The target is TrbC, a type-F conjugative transfer system pilin assembly protein from Glaesserella parasuis.

Target sequence: MSSSVYAKEFKATEPLNLSENEMAYFVSFSIPEQQIVTLIKAAERRNIPIYLNGLVKNDMGATAKAILYLAQKYDIKGVLVDPVRFQHYGINAVPALVKKCGDKFDLVVGNVDIDYALELIRTEGDCK

Starting minibinder: MSEYVVIIEREDPEELLEELEEAERYLRENYDPEDYDLAIRFPGKGSEARLVVRFSDPEAAEAFERYLRRR

Backbone model:
């Protein structure tokens, strides 16, 4: 059984993931269960990390239990709960796709195909 | 601005839920909600579950790490 505890210093703009270019797909429990699972699976197929908005900031336990339920029922590969990333990118509506490049990022809001959102970023965004 | 993080990893997501409950209790007793942030990663099968506690104050992160090591 593996476990570890360690501390690490991060710069304000550095994600927990040290990837130079970050993509992130944001969803929340406000989306009906069947739809949220479909969206999560679409992002998983493209290896885009999924960030799920919690129910309440201080009720992370309820959020974690809900995620565990979804993971077991639908064989979800992984999701993250990180309210700070929602705040950082100014996510006010979901679903939303972010593509970050250095100090800049592009944001596409709405239930659109992820490939279409990426093409919008390529043709009209800063993070082509 | 720097963030100081303490990371807790567990193979079993149920064990991480127990760690979360204990961590929240400690954090609520010692800090105000605006002094820290929590993040969780629930990976699929074969990866470790991860709880991340972020502080802007390095002394708070160090104190929390010491607490986790001594309990």
């Amino acid at each position: 059984m593996s476990s570890s505890v360690y501390a690490k210093e991060f710069k304000a703009t550095e994600p927990l993931n040290l990837s130079e270019n970050e993509m992130a797909y944001f969803v929340s429990f406000s989306i009906p269960e069947q739809q949220i699972v479909t969206l999560i699976k679409a992002a998983e197929r493209r290896n885009i990390p999924i960030y799920l908005n919690g129910l309440v900031k201080n009720d992370m336990g309820a959020t974690a239990k809900a995620i565990l339920y979804l993971a077991q029922k639908y064989d979800i590969k992984g999701v993250l709960v990180d309210p700070v990333r929602f705040q950082h990118y100014g996510i006010n509506a979901v679903p939303a796709l972010v593509k970050k490049c250095g100090d800049k990022f592009d944001l596409v809001v709405g239930n659109v195909d992820i490939d279409y959102a990426l093409e919008l970023i390529r043709t009209e965004g800063d993070c082509k | 601005m720097s963030e100081y993080v303490v990371i807790i990893e567990r193979e079993d997501p149920e064990e991480l839920l127990e760690e979360l409950e204990e961590a929240e209790r400690y954090l609520r007793e010692n800090y105000d909600p605006e002094d820290y942030d929590l993040a969780i990663r629930f990976p699929g099968k074969g990866s470790e579950a991860r709880l991340v506690v972020r502080f802007s104050d390095p002394e708070a992160a160090e104190a929390f790490e010491r607490y986790l090591r001594r309990r």

All structures and effects on binding described here are computed predictions, not measurements.

## Tyrosine on the first strand

What does E3→Y do in the binder's first strand? The candidate ranks lower than the parent sequence. Binder E3 shares a backbone hydrogen bond with target F10. Tyrosine could in principle make the same bond, yet the candidate has no reliable modelled pose, so the cause is unclear.

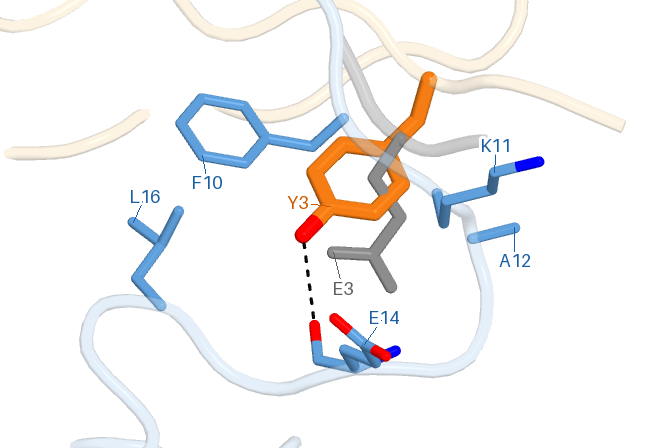
E3→Y near target F10, K11 and A12, with the old side chain in gray, the new one in orange and target residues in blue. Throughout, dashed lines are the polar contacts of just the one model drawn; the discussion ignores those that don't recur across predictions.

## Arginine in the second helix

How does A61→R fare in the binder's second helix? It ranks about level, and the parent sequence stays. The alanine has no consistent target contact, while the longer arginine reaches target A7. Other contacts come and go, including a lost backbone bond between binder G44 and target K77, so gains and losses may cancel.

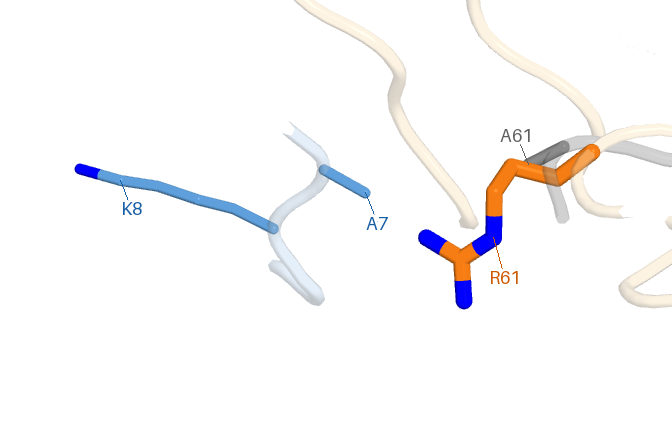
A61→R beside target A7 and K8.

## Two glutamines

What about M1→Q at the binder's tip, with E9→Q in its first strand? The ranking is essentially unchanged, and neither is kept. Binder M1 rests on target A12 and bonds to its backbone, contacts that Q1 lacks. Binder E9 hydrogen bonds to target S4 and Y6, which Q9 only grazes. These contacts at the ends of the strand appear dispensable.

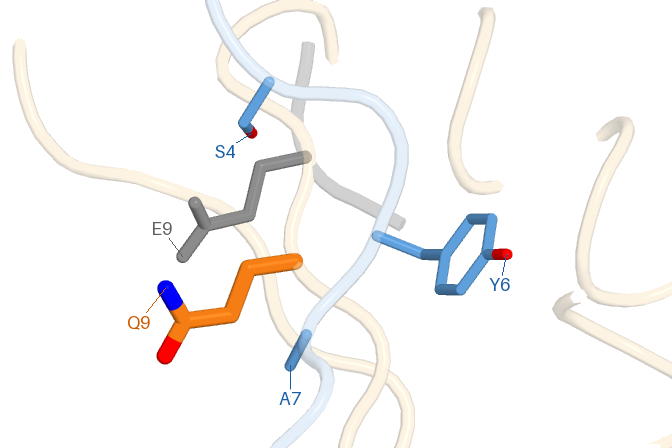
E9→Q with target S4, Y6 and A7.

## Charge on the second strand

What happens with D37→R in the binder's second strand? This candidate ranks lower. The short, acidic D37 sits against target V84, and with arginine the binder cannot be placed with confidence. The extra length or the reversed charge could be responsible.

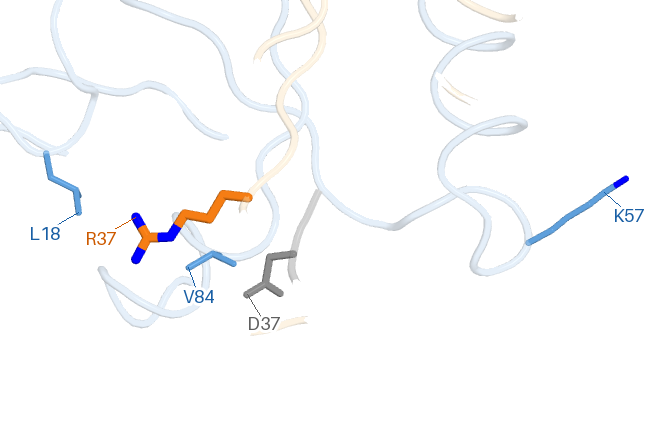
D37→R near target L18, K57 and V84.

## Two charges made neutral

How do E21→Q in the binder's first helix and R54→Q in its third strand compare with the parent sequence? Together they rank lower. Binder E21 brushes target K65, and binder R54 forms a salt bridge with target D82, though it also lies near the like-charged target R85. The candidate's pose is uncertain. Losing the salt bridge is a plausible cost, but the mutations are not tested separately.

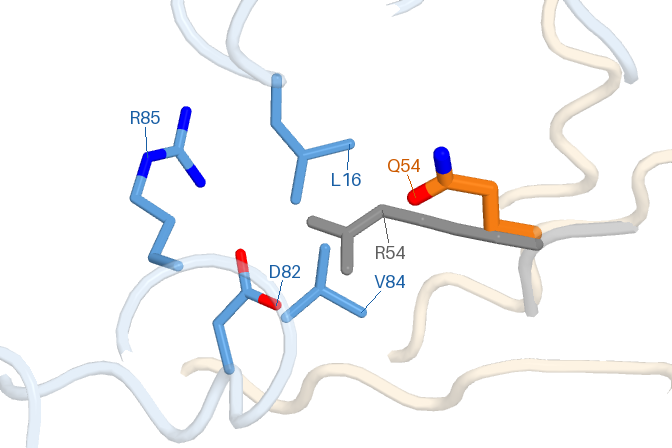
R54→Q laid onto the parent's pose, near target D82, V84 and R85.

## Phenylalanine in the first helix

What comes of P13→F at the start of the binder's first helix? It ranks higher and becomes the parent sequence. Proline touches only target L68, whereas phenylalanine lies across both A64 and L68. The larger ring probably covers more of this nonpolar face of the target helix. Nearby, binder F42 gains contact with target V79, and a backbone bond from binder P43 to target G78 replaces that from binder G44 to target K77.

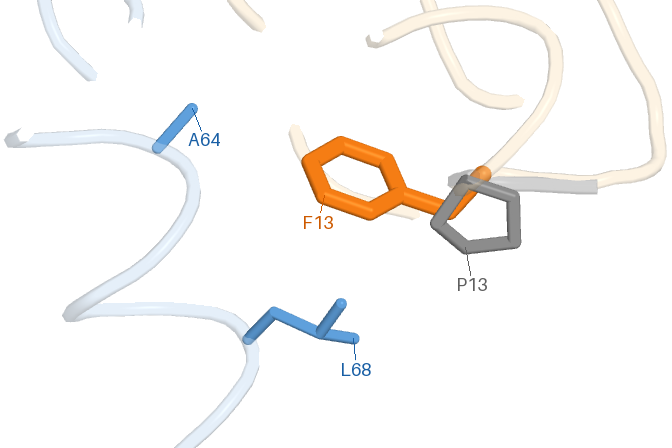
P13→F against target A64 and L68.

## Changes on two strands

How does the binder respond to I8→Q in its first strand and A39→V in its second? The pair ranks far lower, with no dependable pose. In the parent sequence, binder I8 only skims target S4 and V5, and binder A39 sits against target D82. Glutamine might disturb nonpolar packing, or the branched valine might crowd the aspartate; this candidate cannot distinguish the two.

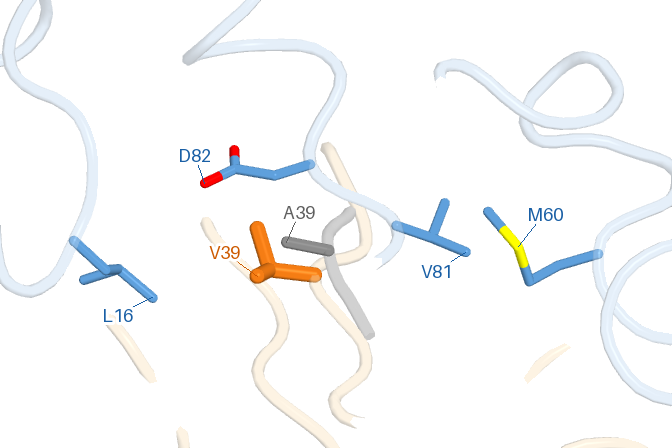
A39→V among target L16, M60, V81 and D82.

## Lysine and isoleucine

Where does the binder land with Y4→K in the first strand and E11→I in the following loop? It ranks far lower. Binder Y4 lies against target E9 and hydrogen bonds to it, while binder E11 touches target S2. Lysine might seem a natural partner for the target's glutamate, but no convincing arrangement emerges, and either mutation could be the cause.

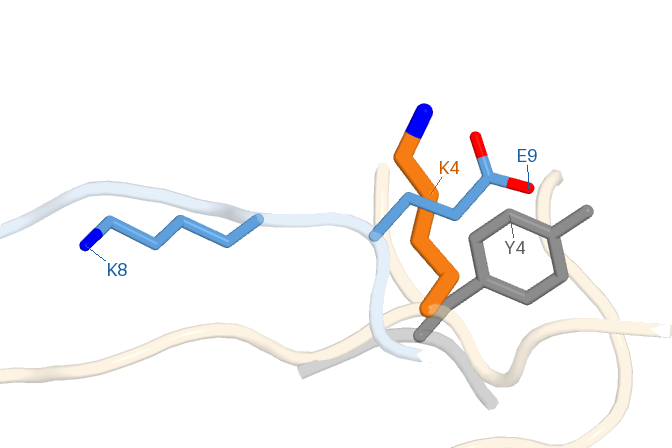
Y4→K laid onto the parent's pose, beside target K8 and E9.

## A ring on each helix

What is the effect of E24→H in the binder's first helix and E65→W in its second? The result ranks lower. Both glutamates are at the fringe of the interface. Their replacements reach further in, H24 to target M60 and W65 to target Y6 and A7. However, the binder shifts: its E3 loses the backbone bond to target F10, and its Y4 leaves target E9. The new packing seems to come at the expense of strand pairing.

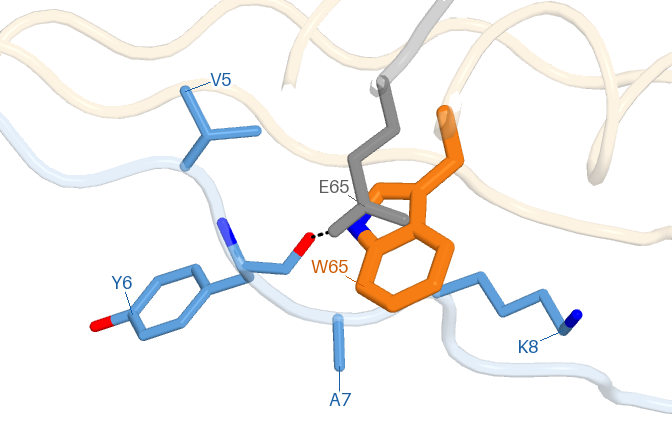
E24→H's companion mutation, E65→W, beside target V5, Y6, A7 and K8.

## Arginine at position 8

How does I8→R do on its own in the binder's first strand? It ranks far lower. The isoleucine makes only glancing contact with target S4 and V5, yet the arginine version has no trustworthy pose. Since the candidate with glutamine here also fell sharply, a nonpolar side chain may be needed to support the binder's own fold.

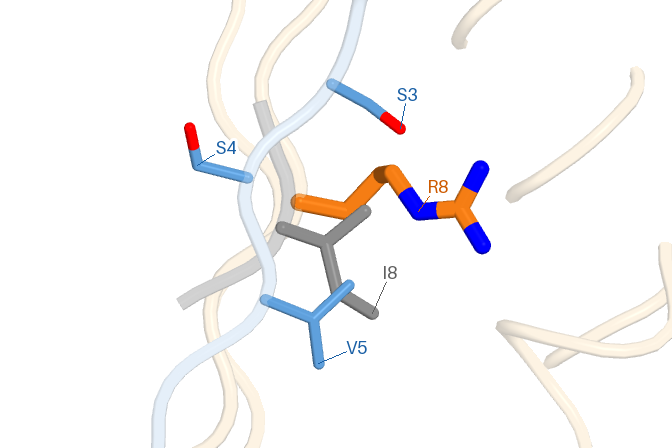
I8→R near target S3, S4 and V5.

## Aspartate and leucine

What if the binder's helices carry E24→D and E65→L? That combination ranks far lower. Binder E24 lies loosely by target N58, M60 and G61, and binder E65 by target V5, Y6 and A7. The candidate's placement is unresolved, and such light contacts do not explain so large a drop.

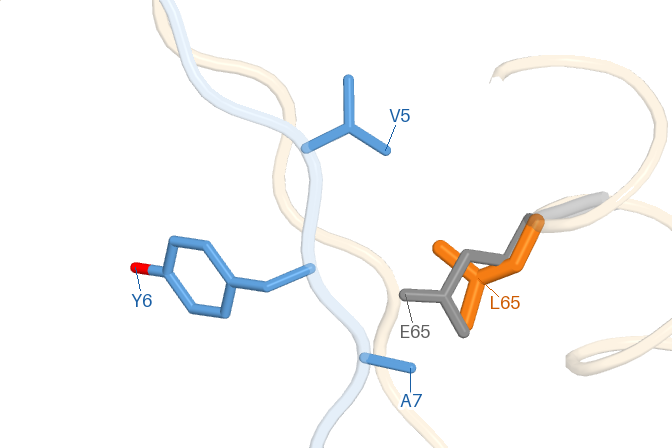
E65→L laid onto the parent's pose, near target V5, Y6 and A7.

## Valine and tyrosine

How does the binder fare with E11→V in the loop and L68→Y in the second helix? It ranks lower, and its position on the target becomes doubtful. Binder E11 touches target S2, and binder L68 makes a nonpolar contact with target V5. Tyrosine may be too bulky for that spot, though the loop mutation could equally be at fault.

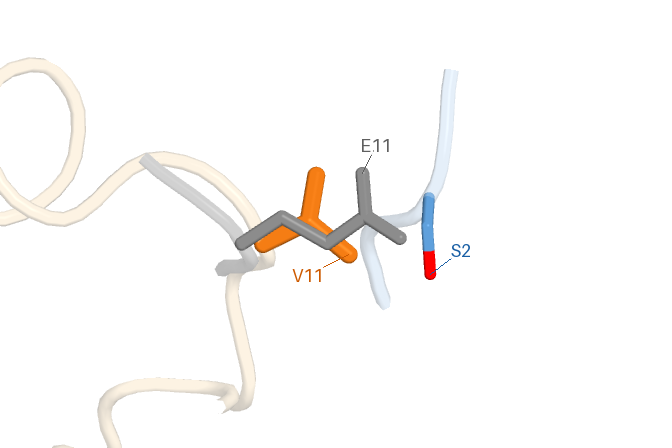
E11→V laid onto the parent's pose, beside target S2.

## Arginine and glycine

What follows from E3→R in the binder's first strand and L38→G in its second? The candidate ranks lower. Binder E3 pairs with the backbone of target F10, and binder L38 rests on target M60; the new complex is too uncertain to read. Glycine removes a nonpolar side chain and tends to loosen strands, but its effect cannot be separated from the charge reversal.

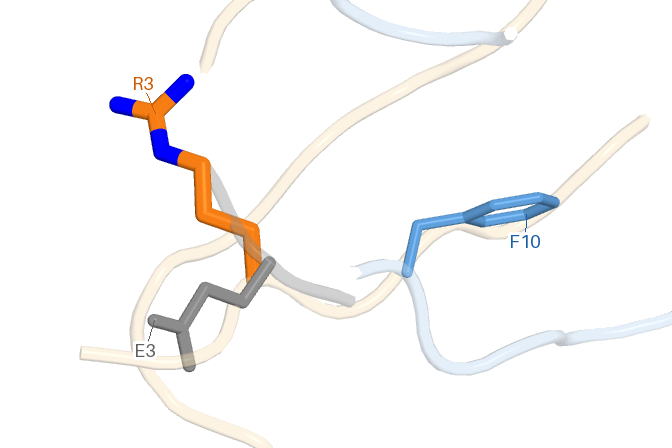
E3→R laid onto the parent's pose, beside target F10.

## Tyrosine alongside F13

What does E3→Y do now that the binder carries F13? It ranks lower again. The parent sequence has the backbone bond from binder E3 to target F10, while the candidate settles into no clear pose. The contacts offer no explanation.

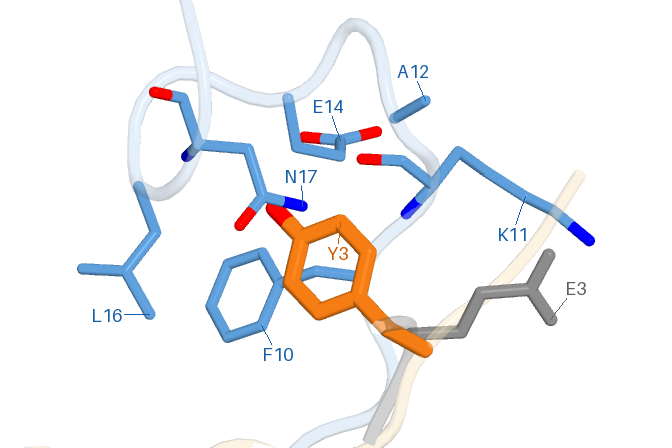
E3→Y laid onto the parent's pose, near target F10, K11 and A12.

## Hydroxyls in two loops

How do the binder loop mutations E11→S and P43→T turn out? They rank far lower, with no credible placement. Binder E11 contacts target S2, and the backbone of binder P43 bonds to target G78. Proline's rigidity may hold that backbone in position. However, every candidate altering E11 has also fallen, so neither mutation can be singled out.

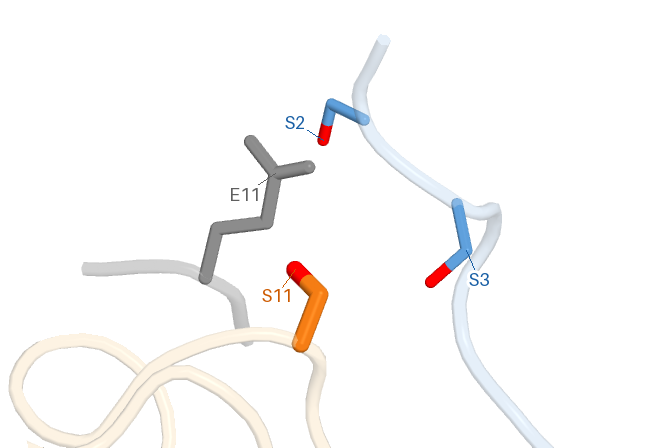
E11→S near target S2 and S3.

## Asparagine and tyrosine

What happens when S2→N near the binder's tip joins F42→Y in its second strand? This candidate ranks far higher and becomes the parent sequence. Binder S2 has no stable contact in the previous parent, whereas N2 hydrogen bonds to target E9 and lies against E9 and F10.

Binder F42 sits on target A64, I67 and V79. Y42 keeps I67 but turns to A71 and I76, and adds a backbone bond with target G78 to the one with V79. Binder F13 now also reaches target I67, and binder L17 reaches target K65 and L68. Firmer strand contacts and broader nonpolar packing probably contribute, though the credit belongs to the pair.

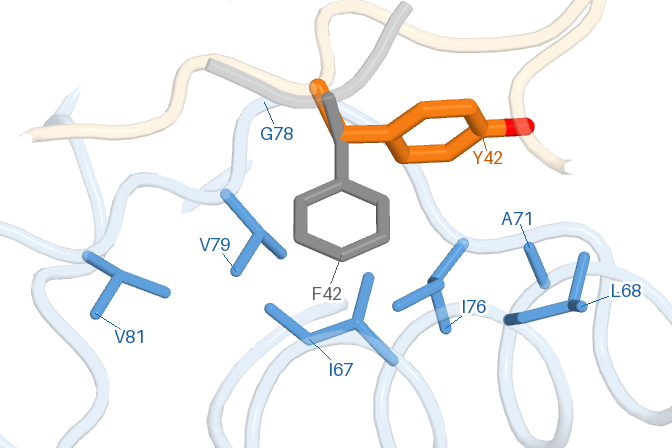
F42→Y among target I67, A71, I76, G78 and V79.

## Isoleucine and leucine

Where do L38→I in the binder's second strand and E65→L in its second helix place it? The pair ranks lower than the parent sequence. Isoleucine touches target M60 as leucine does, and L65 remains peripheral, just brushing target A7. Binder E24 even gains hydrogen bonds to the backbone of target M60 and G61, so the contacts leave the decline unexplained.

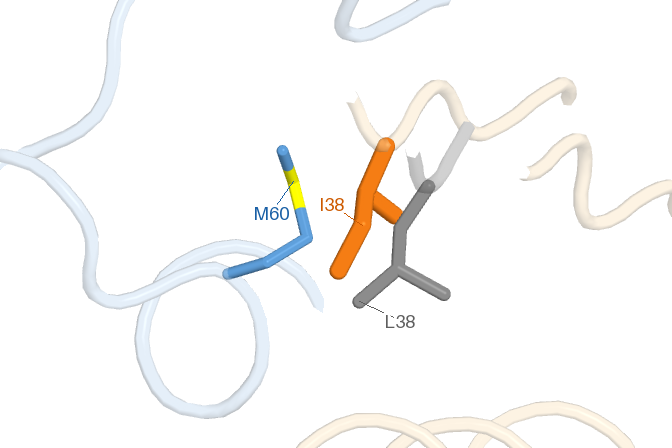
L38→I against target M60.

## Tyrosine alongside N2 and Y42

How does E3→Y behave in a binder with N2 and Y42? Once more it ranks lower, this time with a readable pose. Tyrosine keeps the backbone bond to target F10, leans on target F10 and A12, and hydrogen bonds to the A12 backbone. Binder L17 loses target L68, which may offset some of this. Added contacts evidently do not guarantee stronger predicted binding.

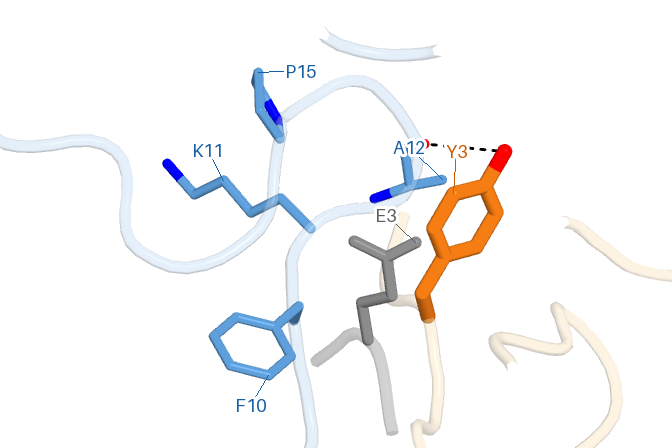
E3→Y with target F10, K11, A12 and P15.

## Arginine after the second strand

What does P43→R do in the loop after the binder's second strand? The mutation ranks lower. Binder P43 bonds to the backbone of target G78, but arginine merely grazes target K77 and G78. Binder Y42 also loses its bond to G78, and binder L17 its contact with target L68. Proline probably shapes this loop for pairing, which would also fit the drop in the candidate with threonine here.

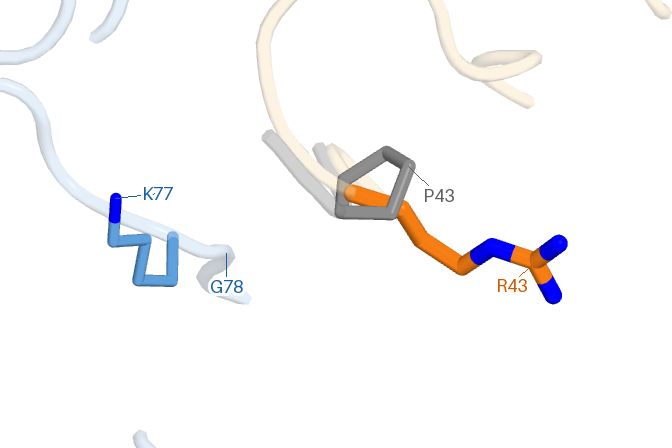
P43→R near target K77 and G78.

## What the predictions favor

The best design carries S2→N, P13→F and F42→Y. It ranks far higher than the starting minibinder, with a confidently predicted interface.

Final sequence: MNEYVVIIEREDFEELLEELEEAERYLRENYDPEDYDLAIRYPGKGSEARLVVRFSDPEAAEAFERYLRRR

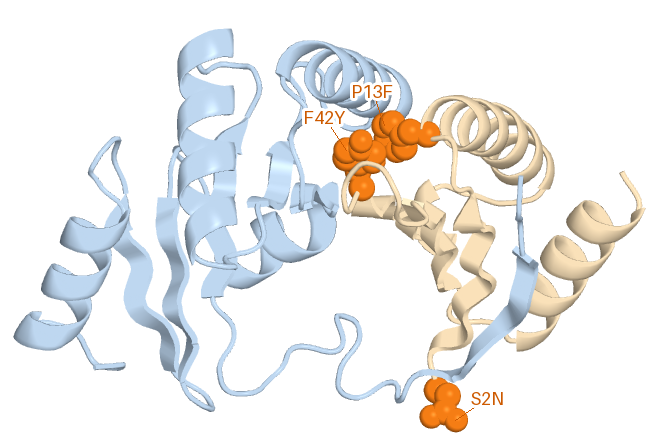
The final complex, with the target in pale blue, the binder in pale orange and side chains that differ from the start as orange spheres.

The predictions favor a binder that pairs with two target strands. Binder E3, V5, I7 and E9 follow the backbone of target S4 to F10, although the bonds at binder E9 appear dispensable. Binder I40, Y42 and P43 follow target G78 to V81.

Against the target's helix, nonpolar side chains are preferred: an aromatic ring at binder position 13 over target A64, I67 and L68, leucine at 17 beside it, and binder L20, L38 and I40 around target M60. Tyrosine at 42, reaching target I67, A71 and I76, is favored together with asparagine at 2, which hydrogen bonds to target E9. Complementary charges complete the modelled interface, with binder R54 meeting target D82 and binder E21 meeting target K65.

The predictions disfavor tyrosine at binder position 3 and arginine at 8, 37 or 43, and suggest keeping I8 nonpolar and P43 in place. Candidates altering binder E11, E24 or E65 also rank lower, though always with a second mutation. Extra contacts at the rim offer little expected benefit when strand pairing or helix packing is lost.